A binder to this site had to cover exposed aromatic and aliphatic side chains while also accommodating the lysines, arginines and aspartates scattered among them. The surface, formed mostly by strands, belonged to a CSD domain-containing protein from Sphingomonadales, and the binder was an antibody Fv.

Target sequence: MSHFGKIKWYNSGKGSGTILPEEGGDALPFRKSDLQQEGQEPKSDQRYSYETSEVDGGKKRAVNLRQQGESQTVEEQARAQQG

Starting design: VH: QVQLVQSGAEVKKPGASVKVSCKASGYTFTDDAIHWVRQAPGQGLEWMGYINPKDGKTKYAQNFQDRVTMTRDTSISTAYMELSRLRSDDTAVYYCAREDDERALTIPAYWGQGTTVTVSS VL: DIVMSQSPSSLSASVGDRVTITCKSSQSLSELFDIKFVLAWYQQKPGKSPKLLIYWASYRYSGVPDRFSGSGSGTDFTLTISSLQPEDFATYYCQQDYDVSTFGQGTKLEIK

Predicted structure:
Amino acid sequence: MSHFGKIKWYNSGKGSGTILPEEGGDALPFRKSDLQQEGQEPKSDQRYSYETSEVDGGKKRAVNLRQQGESQTVEEQARAQQG
Amino acid sequence: QVQLVQSGAEVKKPGASVKVSCKASGYTFTDDAIHWVRQAPGQGLEWMGYINPKDGKTKYAQNFQDRVTMTRDTSISTAYMELSRLRSDDTAVYYCAREDDERALTIPAYWGQGTTVTVSS
Amino acid sequence: DIVMSQSPSSLSASVGDRVTITCKSSQSLSELFDIKFVLAWYQQKPGKSPKLLIYWASYRYSGVPDRFSGSGSGTDFTLTISSLQPEDFATYYCQQDYDVSTFGQGTKLEIK
């Protein structure tokens, strides 16, 4: 199940950060290896989609993080569906 | 099972260097950073730095920046910590420890047995 | 560097007691960053390597008994042992790991 959140912080030297869920609750930790887009360094307040994974008795971390791009235009969506 | 096996005890004179090894097994060596932490007799834990075995990038504590070098040899799954210009107050047990990526941890989670380094004239 | 100050430096207690060890960071990262996700607690017995107890301020590491718990945010963090056992005699360290990592000076727990 995909969720959305904003990066709270990311340390590129450590390869770790946290994401704050838009739906509320505590920030979730993640590692560089959880980022789906190579070479992308998350920055505070950027919006990402993510999934949760459970550790240690049901505690959660974020995985499969993907930065949300610009919305497609109506024309771009129409071409893709025709195509 | 994960194991970090460190090299044996060393006795050094002031001004020398020491190179401690940390051989990893039971996991993919390049997946997790290796931290080095020392402990002088009767004292607390002192973080020295880490190395990322995948690309060899390092971060050092300020107190050690000009004297420590951390390296690795991925072909033998071994990390190294070298401390130069030794002083008597460098006498300590030196630990290597690895992170736990499964839990998204960037802290020392699995520890080696420690290597005693004694610096005396 | 962020300084981690532990208190007390030493503590004597009886089996069955509830004990609390505190750790205070010299900087709050909660306004820009959440320091609790970079805060850990370790147990070390004489002659042994440290053992990770708590990570992310409050999560028990694998195999750690339920009597150990961690809490806190901002600059103030605590480790609590709810019912002290004889095997809990050890020195306890907090650690922050935001950028350059630092340990607290340690708290020696002695059992009466």
């Amino acid at each position: 199940m995909s969720h959305f959140g904003k990066i709270k912080w990311y340390n590129s030297g450590k390869g770790s950060g946290t994401i704050l869920p838009e739906e509320g609750g505590d920030a979730l930790p993640f590692r560089k290896s959880d980022l789906q887009q190579e070479g992308q360094e998350p920055k505070s307040d950027q919006r990402y989609s993510y999934e949760t994974s459970e550790v240690d008795g049901g505690k959660k971390r974020a995985v499969n993080l993907r930065q949300q791009g610009e919305s497609q235009t109506v024309e771009e969506q129409a071409r893709a569906q025709q195509g | 099972q994960v194991q970090l096996v460190q090299s044996g005890a060393e006795v050094k004179k002031p001004g020398a260097s020491v190179k401690v090894s940390c051989k990893a097994s039971g996991y993919t060596f390049t997946d997790d950073a290796i931290h080095w932490v020392r402990q002088a007799p009767g004292q607390g834990l002192e973080w020295m730095g880490y190395i990322n075995p995948k690309d060899g990038k390092t971060k050092y504590a300020q107190n050690f920046q000009d004297r420590v070098t951390m390296t690795r040899d991925t072909s033998i799954s071994t990390a190294y910590m070298e401390l130069s210009r030794l002083r008597s107050d460098d006498t300590a047990v030196y630990y290597c420890a690895r992170e736990d990526d499964e839990r998204a941890l960037t802290i020392p989670a699995y520890w080696g047995q420690g290597t005693t380094v004694t610096v005396s004239s | 560097d962020i300084v981690m100050s532990q208190s007390p430096s030493s503590l004597s207690a009886s089996v069955g007691d509830r004990v609390t060890i505190t750790c205070k960071s010299s900087q709050s990262l909660s306004e820009l960053f959440d320091i609790k996700f970079v805060l850990a607690w370790y147990q070390q017995k004489p002659g042994k390597s440290p053992k990770l107890l708590i990570y992310w301020a409050s999560y028990r590491y694998s195999g750690v008994p339920d009597r150990f718990s961690g809490s806190g945010s901002g600059t103030d963090f605590t480790l609590t042992i709810s019912s002290l056992q004889p095997e809990d005699f050890a020195t306890y360290y907090c650690q922050q790991d935001y950028d350059v990592s630092t340990f607290g000076q340690g708290t020696k727990l002695e059992i009466k």

Every structure and outcome described here was computed, not measured in an assay. Numbering is sequential along each chain, not by antibody convention. Binder residues are labelled heavy or light, and all others belong to the target. Each variant was built on, and compared with, the best design so far, called the working design.

## Variant 1

The predicted effect of heavy p.Leu105His with light p.Tyr98Phe was to reduce binding. In CDR-H3, heavy Leu105 had made a backbone hydrogen bond to target Arg31, whereas histidine only packed against it, and neighbouring backbone bonds to Arg61 disappeared. Light Phe98 preserved the tyrosine's contacts with Trp9 and Asn11, making a disturbed CDR-H3 the likelier cause.

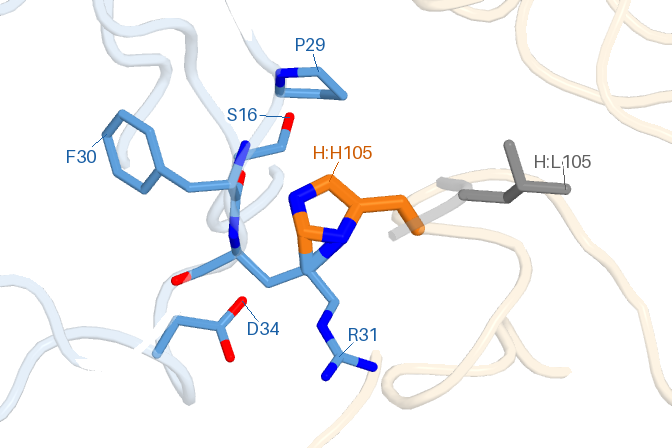
Heavy p.Leu105His is shown near target Phe30 and Arg31, with the old side chain gray, the new one orange and target residues blue. Each close-up shows one of several predicted models, with close polar atoms joined by dashes; only those that persist from model to model count as bonds in the text.

## Variant 2

Relative to the working design, heavy p.Ala104Glu/p.Thr106Tyr with light p.Phe33Val/p.Phe37Met made the modelled interaction much weaker. No reliable binding geometry emerged. Heavy Ala104 had fitted against Phe30, Arg31 and Arg61, and heavy Thr106 against Lys14 and Arg31, so larger residues may have crowded CDR-H3. Two CDR-L1 rings that had covered Trp9, Thr18, Ala27 and Pro29 were also removed.

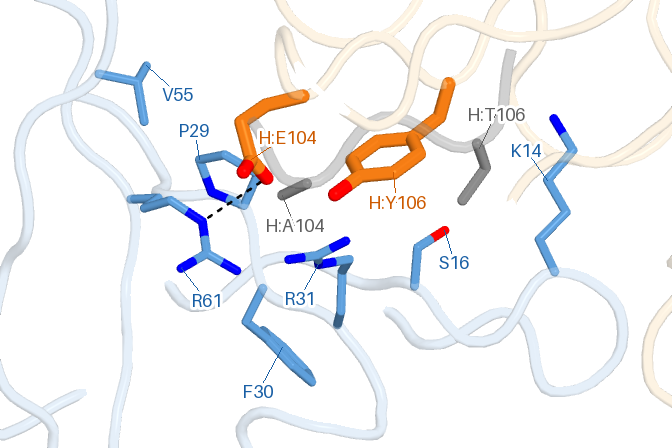
Heavy p.Ala104Glu/p.Thr106Tyr is shown with target Lys14, Phe30, Arg31 and Arg61.

## Variant 3

Following heavy p.His35Tyr/p.Arg103Asn and light p.Asp34Phe/p.Tyr55Lys, the binder was expected to hold the target less tightly. The complex could not be placed with confidence, leaving only the former contacts as evidence. Target Asp56 had formed a salt bridge with heavy Arg103 and a hydrogen bond with light Tyr55, a framework residue, while light Asp34 had paired with Lys8. Removing these polar partners plausibly contributed.

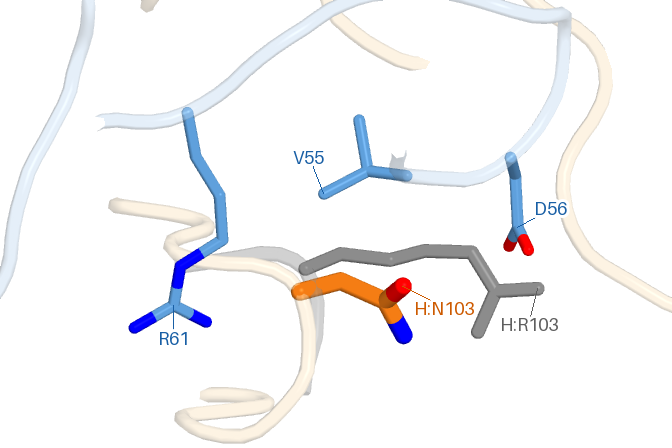
Heavy p.Arg103Asn is shown with target Val55, Asp56 and Arg61.

## Variant 4

The sequence containing heavy p.Ala104Tyr and light p.Trp56Leu was predicted to bind far more loosely. Its placement on the target was uncertain. Tyrosine, like glutamate earlier, may have been too large for the space around heavy Ala104, although CDR-L2 also gave up the indole that had rested on Pro29.

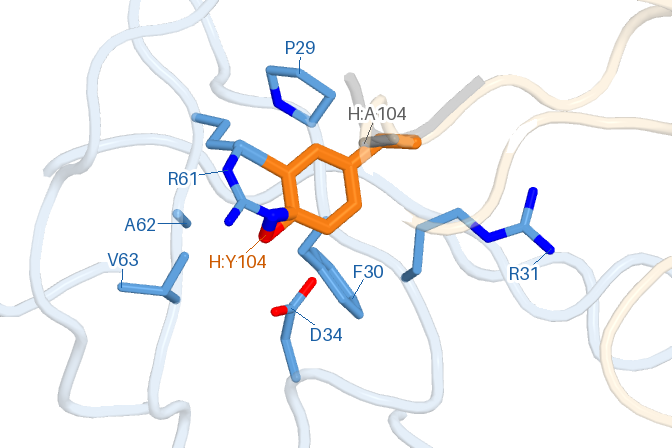
Heavy p.Ala104Tyr is shown among target Pro29, Phe30, Arg31 and Arg61.

## Variant 5

For heavy p.Ala33Phe with light p.Tyr59Trp/p.Tyr61Leu, computed affinity improved on the working design. In CDR-H1, heavy Phe33 reached Lys14, where alanine had made no lasting contact. In CDR-L2, light Trp59 extended the tyrosine's packing on target Lys59 to Val55 and Lys60. Both rings plausibly benefited from covering the hydrocarbon stems of lysines. Light Leu61 remained peripheral, and heavy Glu99 and light Ser62 gained polar contacts with Lys14 and Asp56, respectively. All three edits were carried forward.

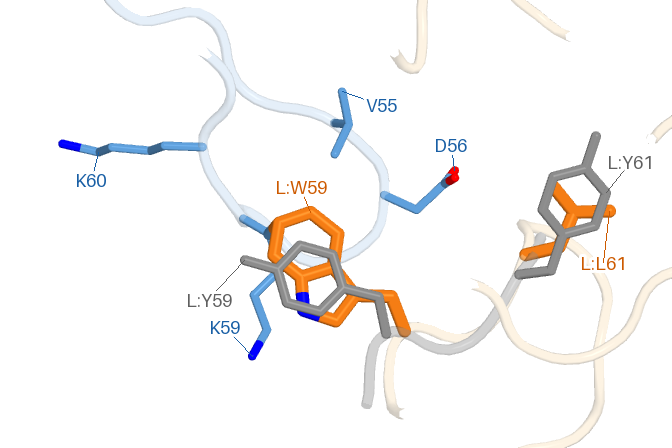
Light p.Tyr59Trp/p.Tyr61Leu is shown with target Val55, Asp56, Lys59 and Lys60.

## Variant 6

Heavy p.Tyr50Trp/p.Ile107Ser left the binder with a tighter predicted hold on the target. In CDR-H2, heavy Trp50 lay against both Gly13 and Lys14, where tyrosine had packed only against Lys14. Heavy position 107 made no persistent contact before or after, but an indirect effect on CDR-H3 could not be excluded. Both edits entered the working design.

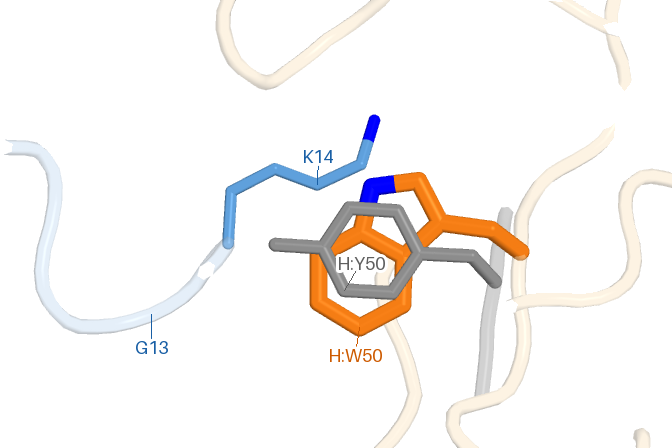
Heavy p.Tyr50Trp is shown beside target Gly13 and Lys14.

## Variant 7

The modelled effect of heavy p.Phe33Tyr with light p.Trp59Arg was to reduce binding sharply. Heavy Tyr33 kept its packing and added hydrogen bonds to the backbone of Gly13 and Lys14. Light Arg59, however, retained only target Lys59, losing Val55 and Lys60. Reduced coverage, perhaps aggravated by positive charge beside lysines, may have outweighed the new bonds.

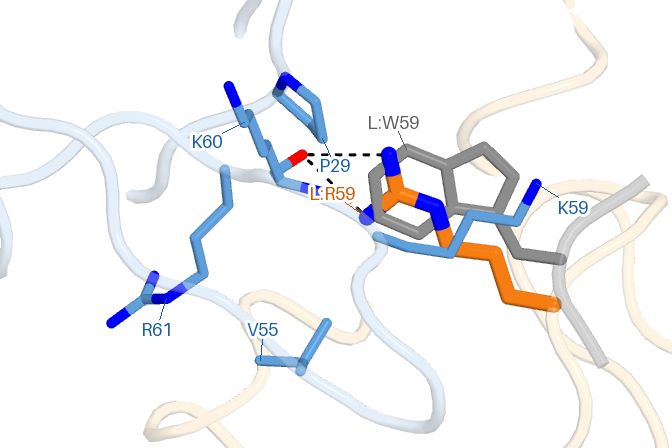
Light p.Trp59Arg is shown with target Val55, Lys59 and Lys60.

## Variant 8

Relative to the working design, heavy p.Thr106Leu with light p.Phe33Tyr/p.Trp59Asn made the predicted interaction weaker. Light Asn59 gained a hydrogen bond to the Asp56 backbone but surrendered Val55 and Lys60, again suggesting that ring area mattered. Heavy Leu106 exchanged packing on Lys14 for Ser16, and heavy Asp101 lost its backbone bond to Arg61. Light Tyr33 stayed against Trp9.

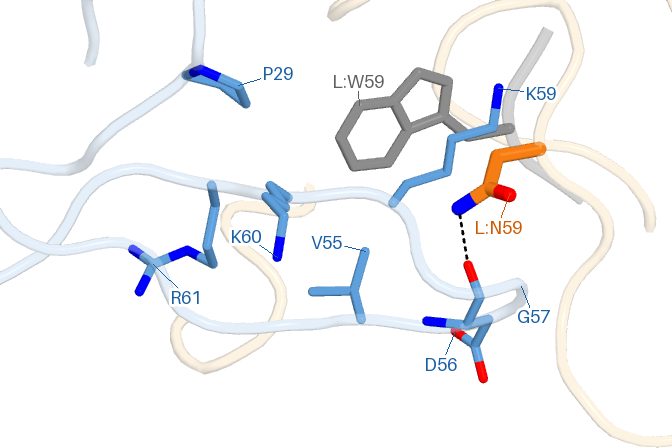
Light p.Trp59Asn is shown with target Val55, Asp56 and Lys59.

## Variant 9

Following heavy p.Phe33Ala/p.Arg103Leu and light p.Leu32Lys/p.Trp59Tyr, the binder was expected to bind much less tightly. Heavy Leu103 still lay against Val55 and Asp56 but could not replace arginine's salt bridge. Heavy Ala33 no longer reached Lys14, and light Tyr59 covered only target Lys59. A new salt bridge from light Lys32 to Asp45 apparently did not compensate.

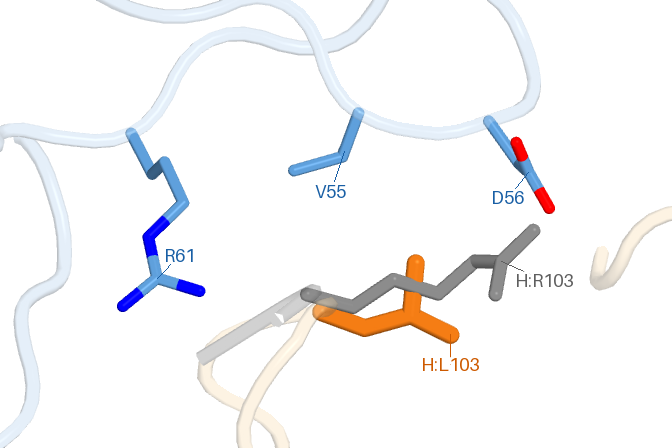
Heavy p.Arg103Leu is shown beside target Val55, Asp56 and Arg61.

## Variant 10

The sequence containing heavy p.Trp50Tyr/p.Arg103Leu and light p.Trp59Tyr/p.Val100Tyr was computed to bind far more loosely. Heavy Tyr50 lost the packing on Gly13, and light Tyr100, like valine, found no stable partner. As in variant 9, heavy Leu103 lacked the Asp56 salt bridge and light Tyr59 missed Val55 and Lys60, which implicated this shared pair without separating its members.

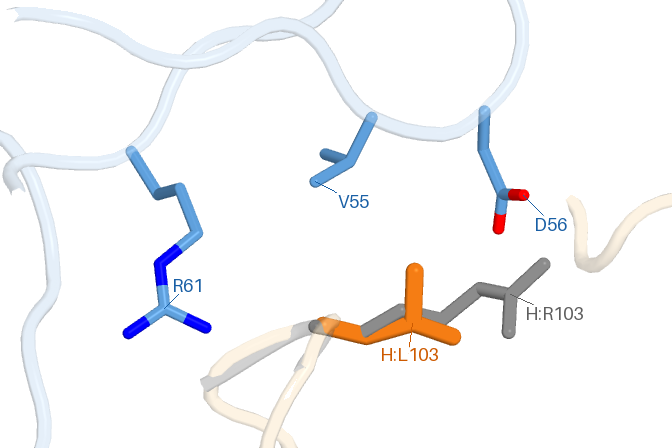
Target Val55, Asp56 and Arg61 are drawn around heavy p.Arg103Leu.

## Variant 11

For heavy p.Phe33Tyr/p.Thr106Ala with light p.Lys36Leu/p.Tyr55Val, predicted affinity declined. Heavy Ala106 kept the backbone bond to Lys14 but lost threonine's packing on Lys14 and Arg31. Light Leu36 gave up a salt bridge to Asp26, and light Val55 no longer engaged Asp56. Heavy Tyr33 again bonded to the backbone of Gly13 and Lys14, seemingly too little to offset these losses.

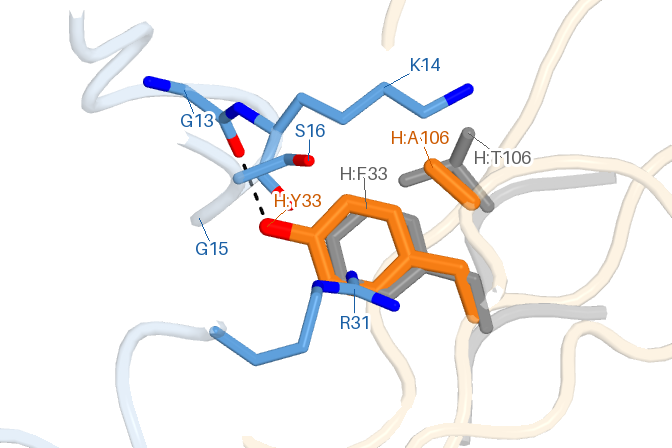
Heavy p.Phe33Tyr/p.Thr106Ala is shown with target Gly13, Lys14 and Arg31.

## Variant 12

Light p.Leu61Arg/p.Asp97Tyr/p.Tyr98Gln left the binder with a looser modelled hold. In CDR-L3, light Tyr97 could not maintain aspartate's salt bridge to Lys14. Light Gln98 merely grazed Asn11, whereas tyrosine had packed against Trp9 and Asn11 and bonded to the latter through its backbone. Light position 61 stayed marginal, so the CDR-L3 edits were the likelier explanation.

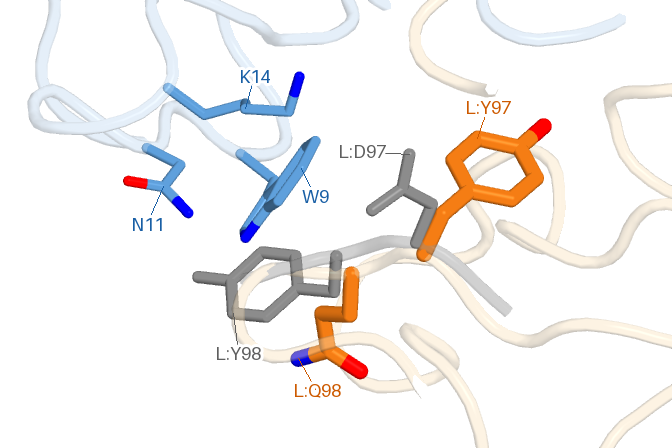
Light p.Asp97Tyr/p.Tyr98Gln is shown with target Trp9, Asn11 and Lys14.

## Variant 13

The computed effect of heavy p.Asp101Lys/p.Ala104Ser/p.Leu105Trp with light p.Leu32Val was to reduce binding greatly. Charge reversal at heavy position 101 removed the salt bridge to Arg31 and hydrogen bonds to Ser33 and Arg61. Heavy Trp105 spread across Ser16, Pro29, Phe30 and Arg31, but heavy Ser104 lost alanine's packing and neighbouring contacts fell away, suggesting a displaced loop. Light position 32 remained at the fringe.

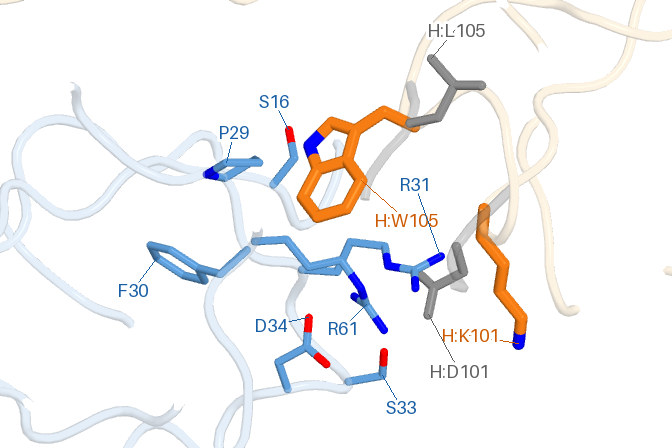
Heavy p.Asp101Lys/p.Leu105Trp is shown with target Pro29, Arg31, Ser33 and Arg61.

## Variant 14

Relative to the working design, heavy p.Trp50Tyr/p.Glu99Asp with light p.Glu31Asp/p.Asp34Trp made the predicted interaction stronger. In CDR-L1, light Trp34 packed against Trp9, where aspartate had by then held no stable contact, and light Val38 returned to the same ring. Light Asp97 gained a backbone bond to Lys14, while light Asp31 stayed clear of the target. Heavy Asp99 kept the salt bridge to Arg31 but not Lys14, and heavy Tyr50 released Gly13. Better burial of Trp9 may have outweighed those losses. All four edits were carried forward.

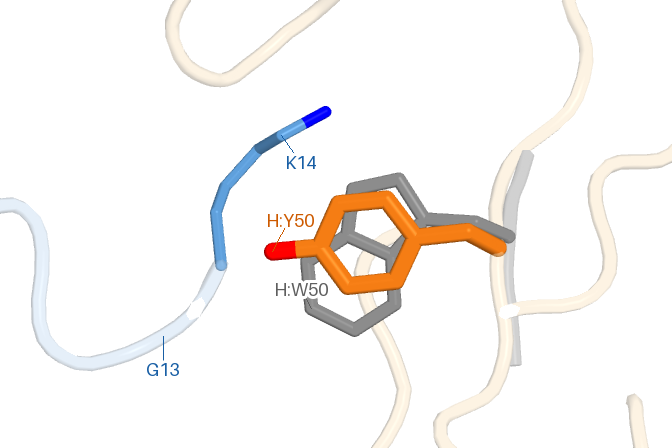
Heavy p.Trp50Tyr is shown beside target Gly13 and Lys14.

## Variant 15

Following light p.Ser58Thr/p.Trp59Tyr, the binder was expected to bind less tightly. Light Trp59 had spanned target Pro29, Val55 and Lys59, but tyrosine reached only the lysine. Light Ser58 had made just a glancing contact, which threonine lacked, so the smaller ring offered the simplest explanation.

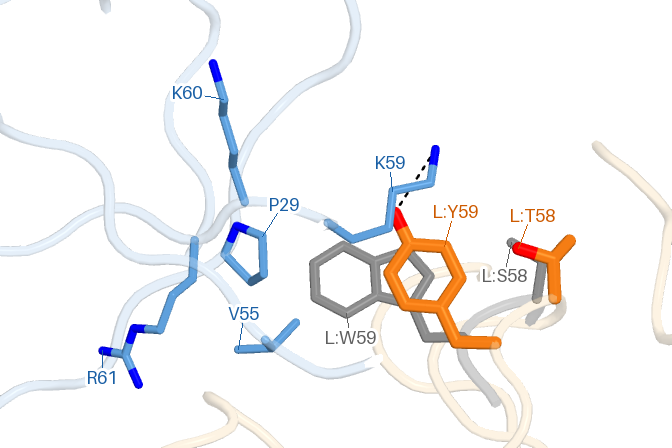
Light p.Ser58Thr/p.Trp59Tyr is shown with target Pro29, Val55 and Lys59.

## Variant 16

The sequence containing heavy p.Tyr50Phe/p.Arg103Tyr and light p.Phe33Leu was predicted to bind much more loosely. Heavy Tyr103 retained Val55 but lost Asp56, from which light Tyr55 also disengaged. Depriving that carboxylate of these partners was probably costly. Light Leu33 also lost phenylalanine's contact with Ala27, whereas heavy Phe50 remained against Lys14.

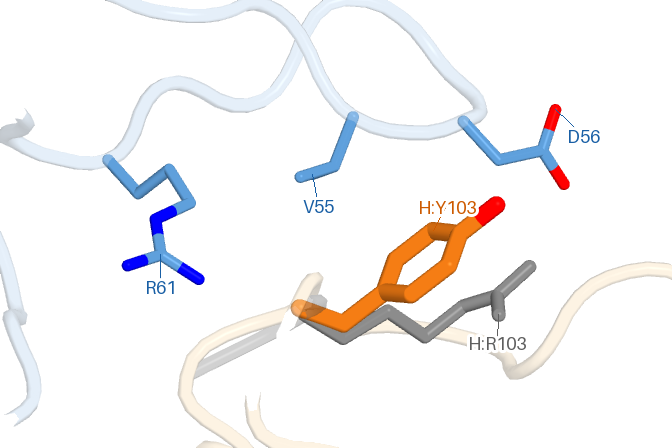
Heavy p.Arg103Tyr is shown with target Val55, Asp56 and Arg61.

## Variant 17

For heavy p.Phe33Ser with light p.Ser62Thr, modelled affinity declined steeply. Light Thr62 preserved the backbone bond to Asp56 and added another hydrogen bond. Heavy Ser33, however, could not cover Lys14, and light Asp97 lost its backbone bond to that lysine. Removal of the ring was the more plausible cause, consistent with the alanine in variant 9.

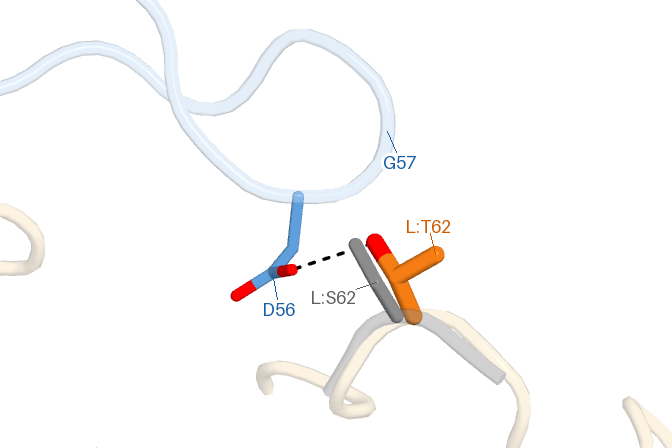
Light p.Ser62Thr is shown beside target Asp56 and Gly57.

## Variant 18

Heavy p.Phe33Leu/p.Asp99Glu/p.Arg103Leu with light p.Trp59Tyr left the binder with a far weaker predicted hold. Heavy Leu33 still met Lys14, and heavy Glu99 regained a salt bridge to it. Yet heavy Leu103 only brushed the target, without pairing with Asp56, and light Tyr59 lost Pro29 and Val55. These last two edits had also accompanied the large declines of variants 9 and 10.

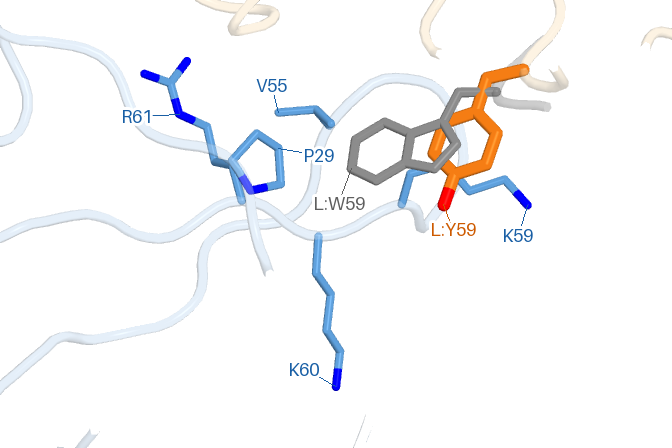
Light p.Trp59Tyr is shown with target Pro29, Val55 and Lys59.

## The resulting design

Variant 14 was the best design overall, with predicted binding far better than at the start. Its net edits were heavy p.Ala33Phe/p.Glu99Asp/p.Ile107Ser and light p.Glu31Asp/p.Asp34Trp/p.Tyr59Trp/p.Tyr61Leu, and its interface was modelled with confidence.

Final design: VH: QVQLVQSGAEVKKPGASVKVSCKASGYTFTDDFIHWVRQAPGQGLEWMGYINPKDGKTKYAQNFQDRVTMTRDTSISTAYMELSRLRSDDTAVYYCARDDDERALTSPAYWGQGTTVTVSS VL: DIVMSQSPSSLSASVGDRVTITCKSSQSLSDLFWIKFVLAWYQQKPGKSPKLLIYWASWRLSGVPDRFSGSGSGTDFTLTISSLQPEDFATYYCQQDYDVSTFGQGTKLEIK

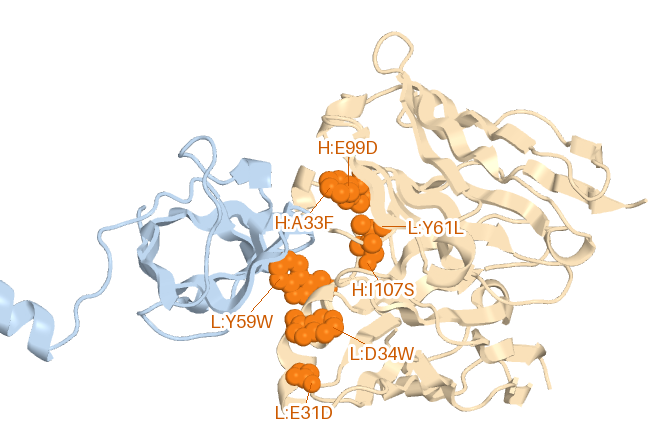
The whole complex is shown with the target pale blue, the binder pale orange and side chains that differ from the start as orange spheres.

Because edits always came in groups, the preferences at individual positions remained inferences. The predictions favored a CDR-H3 with complementary charges: acidic residues at heavy 99 and 101 for target Arg31, and heavy Arg103, supported by light Tyr55, for Asp56. A small heavy Ala104, followed by heavy Leu105 and heavy Thr106, appeared to keep the loop close enough for backbone bonds to Arg31 and Arg61.

Around this core, the predictions favored aromatic coverage: light Trp59 across target Pro29, Val55 and Lys59, light Trp34 and light Tyr98 against Trp9, and heavy Phe33 with an aromatic at heavy 50 along Lys14, whose charge was met by light Asp97. They disfavored designs that removed the charge at heavy 103, reversed it at heavy 101, enlarged heavy 104 or 105, or shrank the rings at heavy 33 and light 59, even when extra hydrogen bonds formed elsewhere.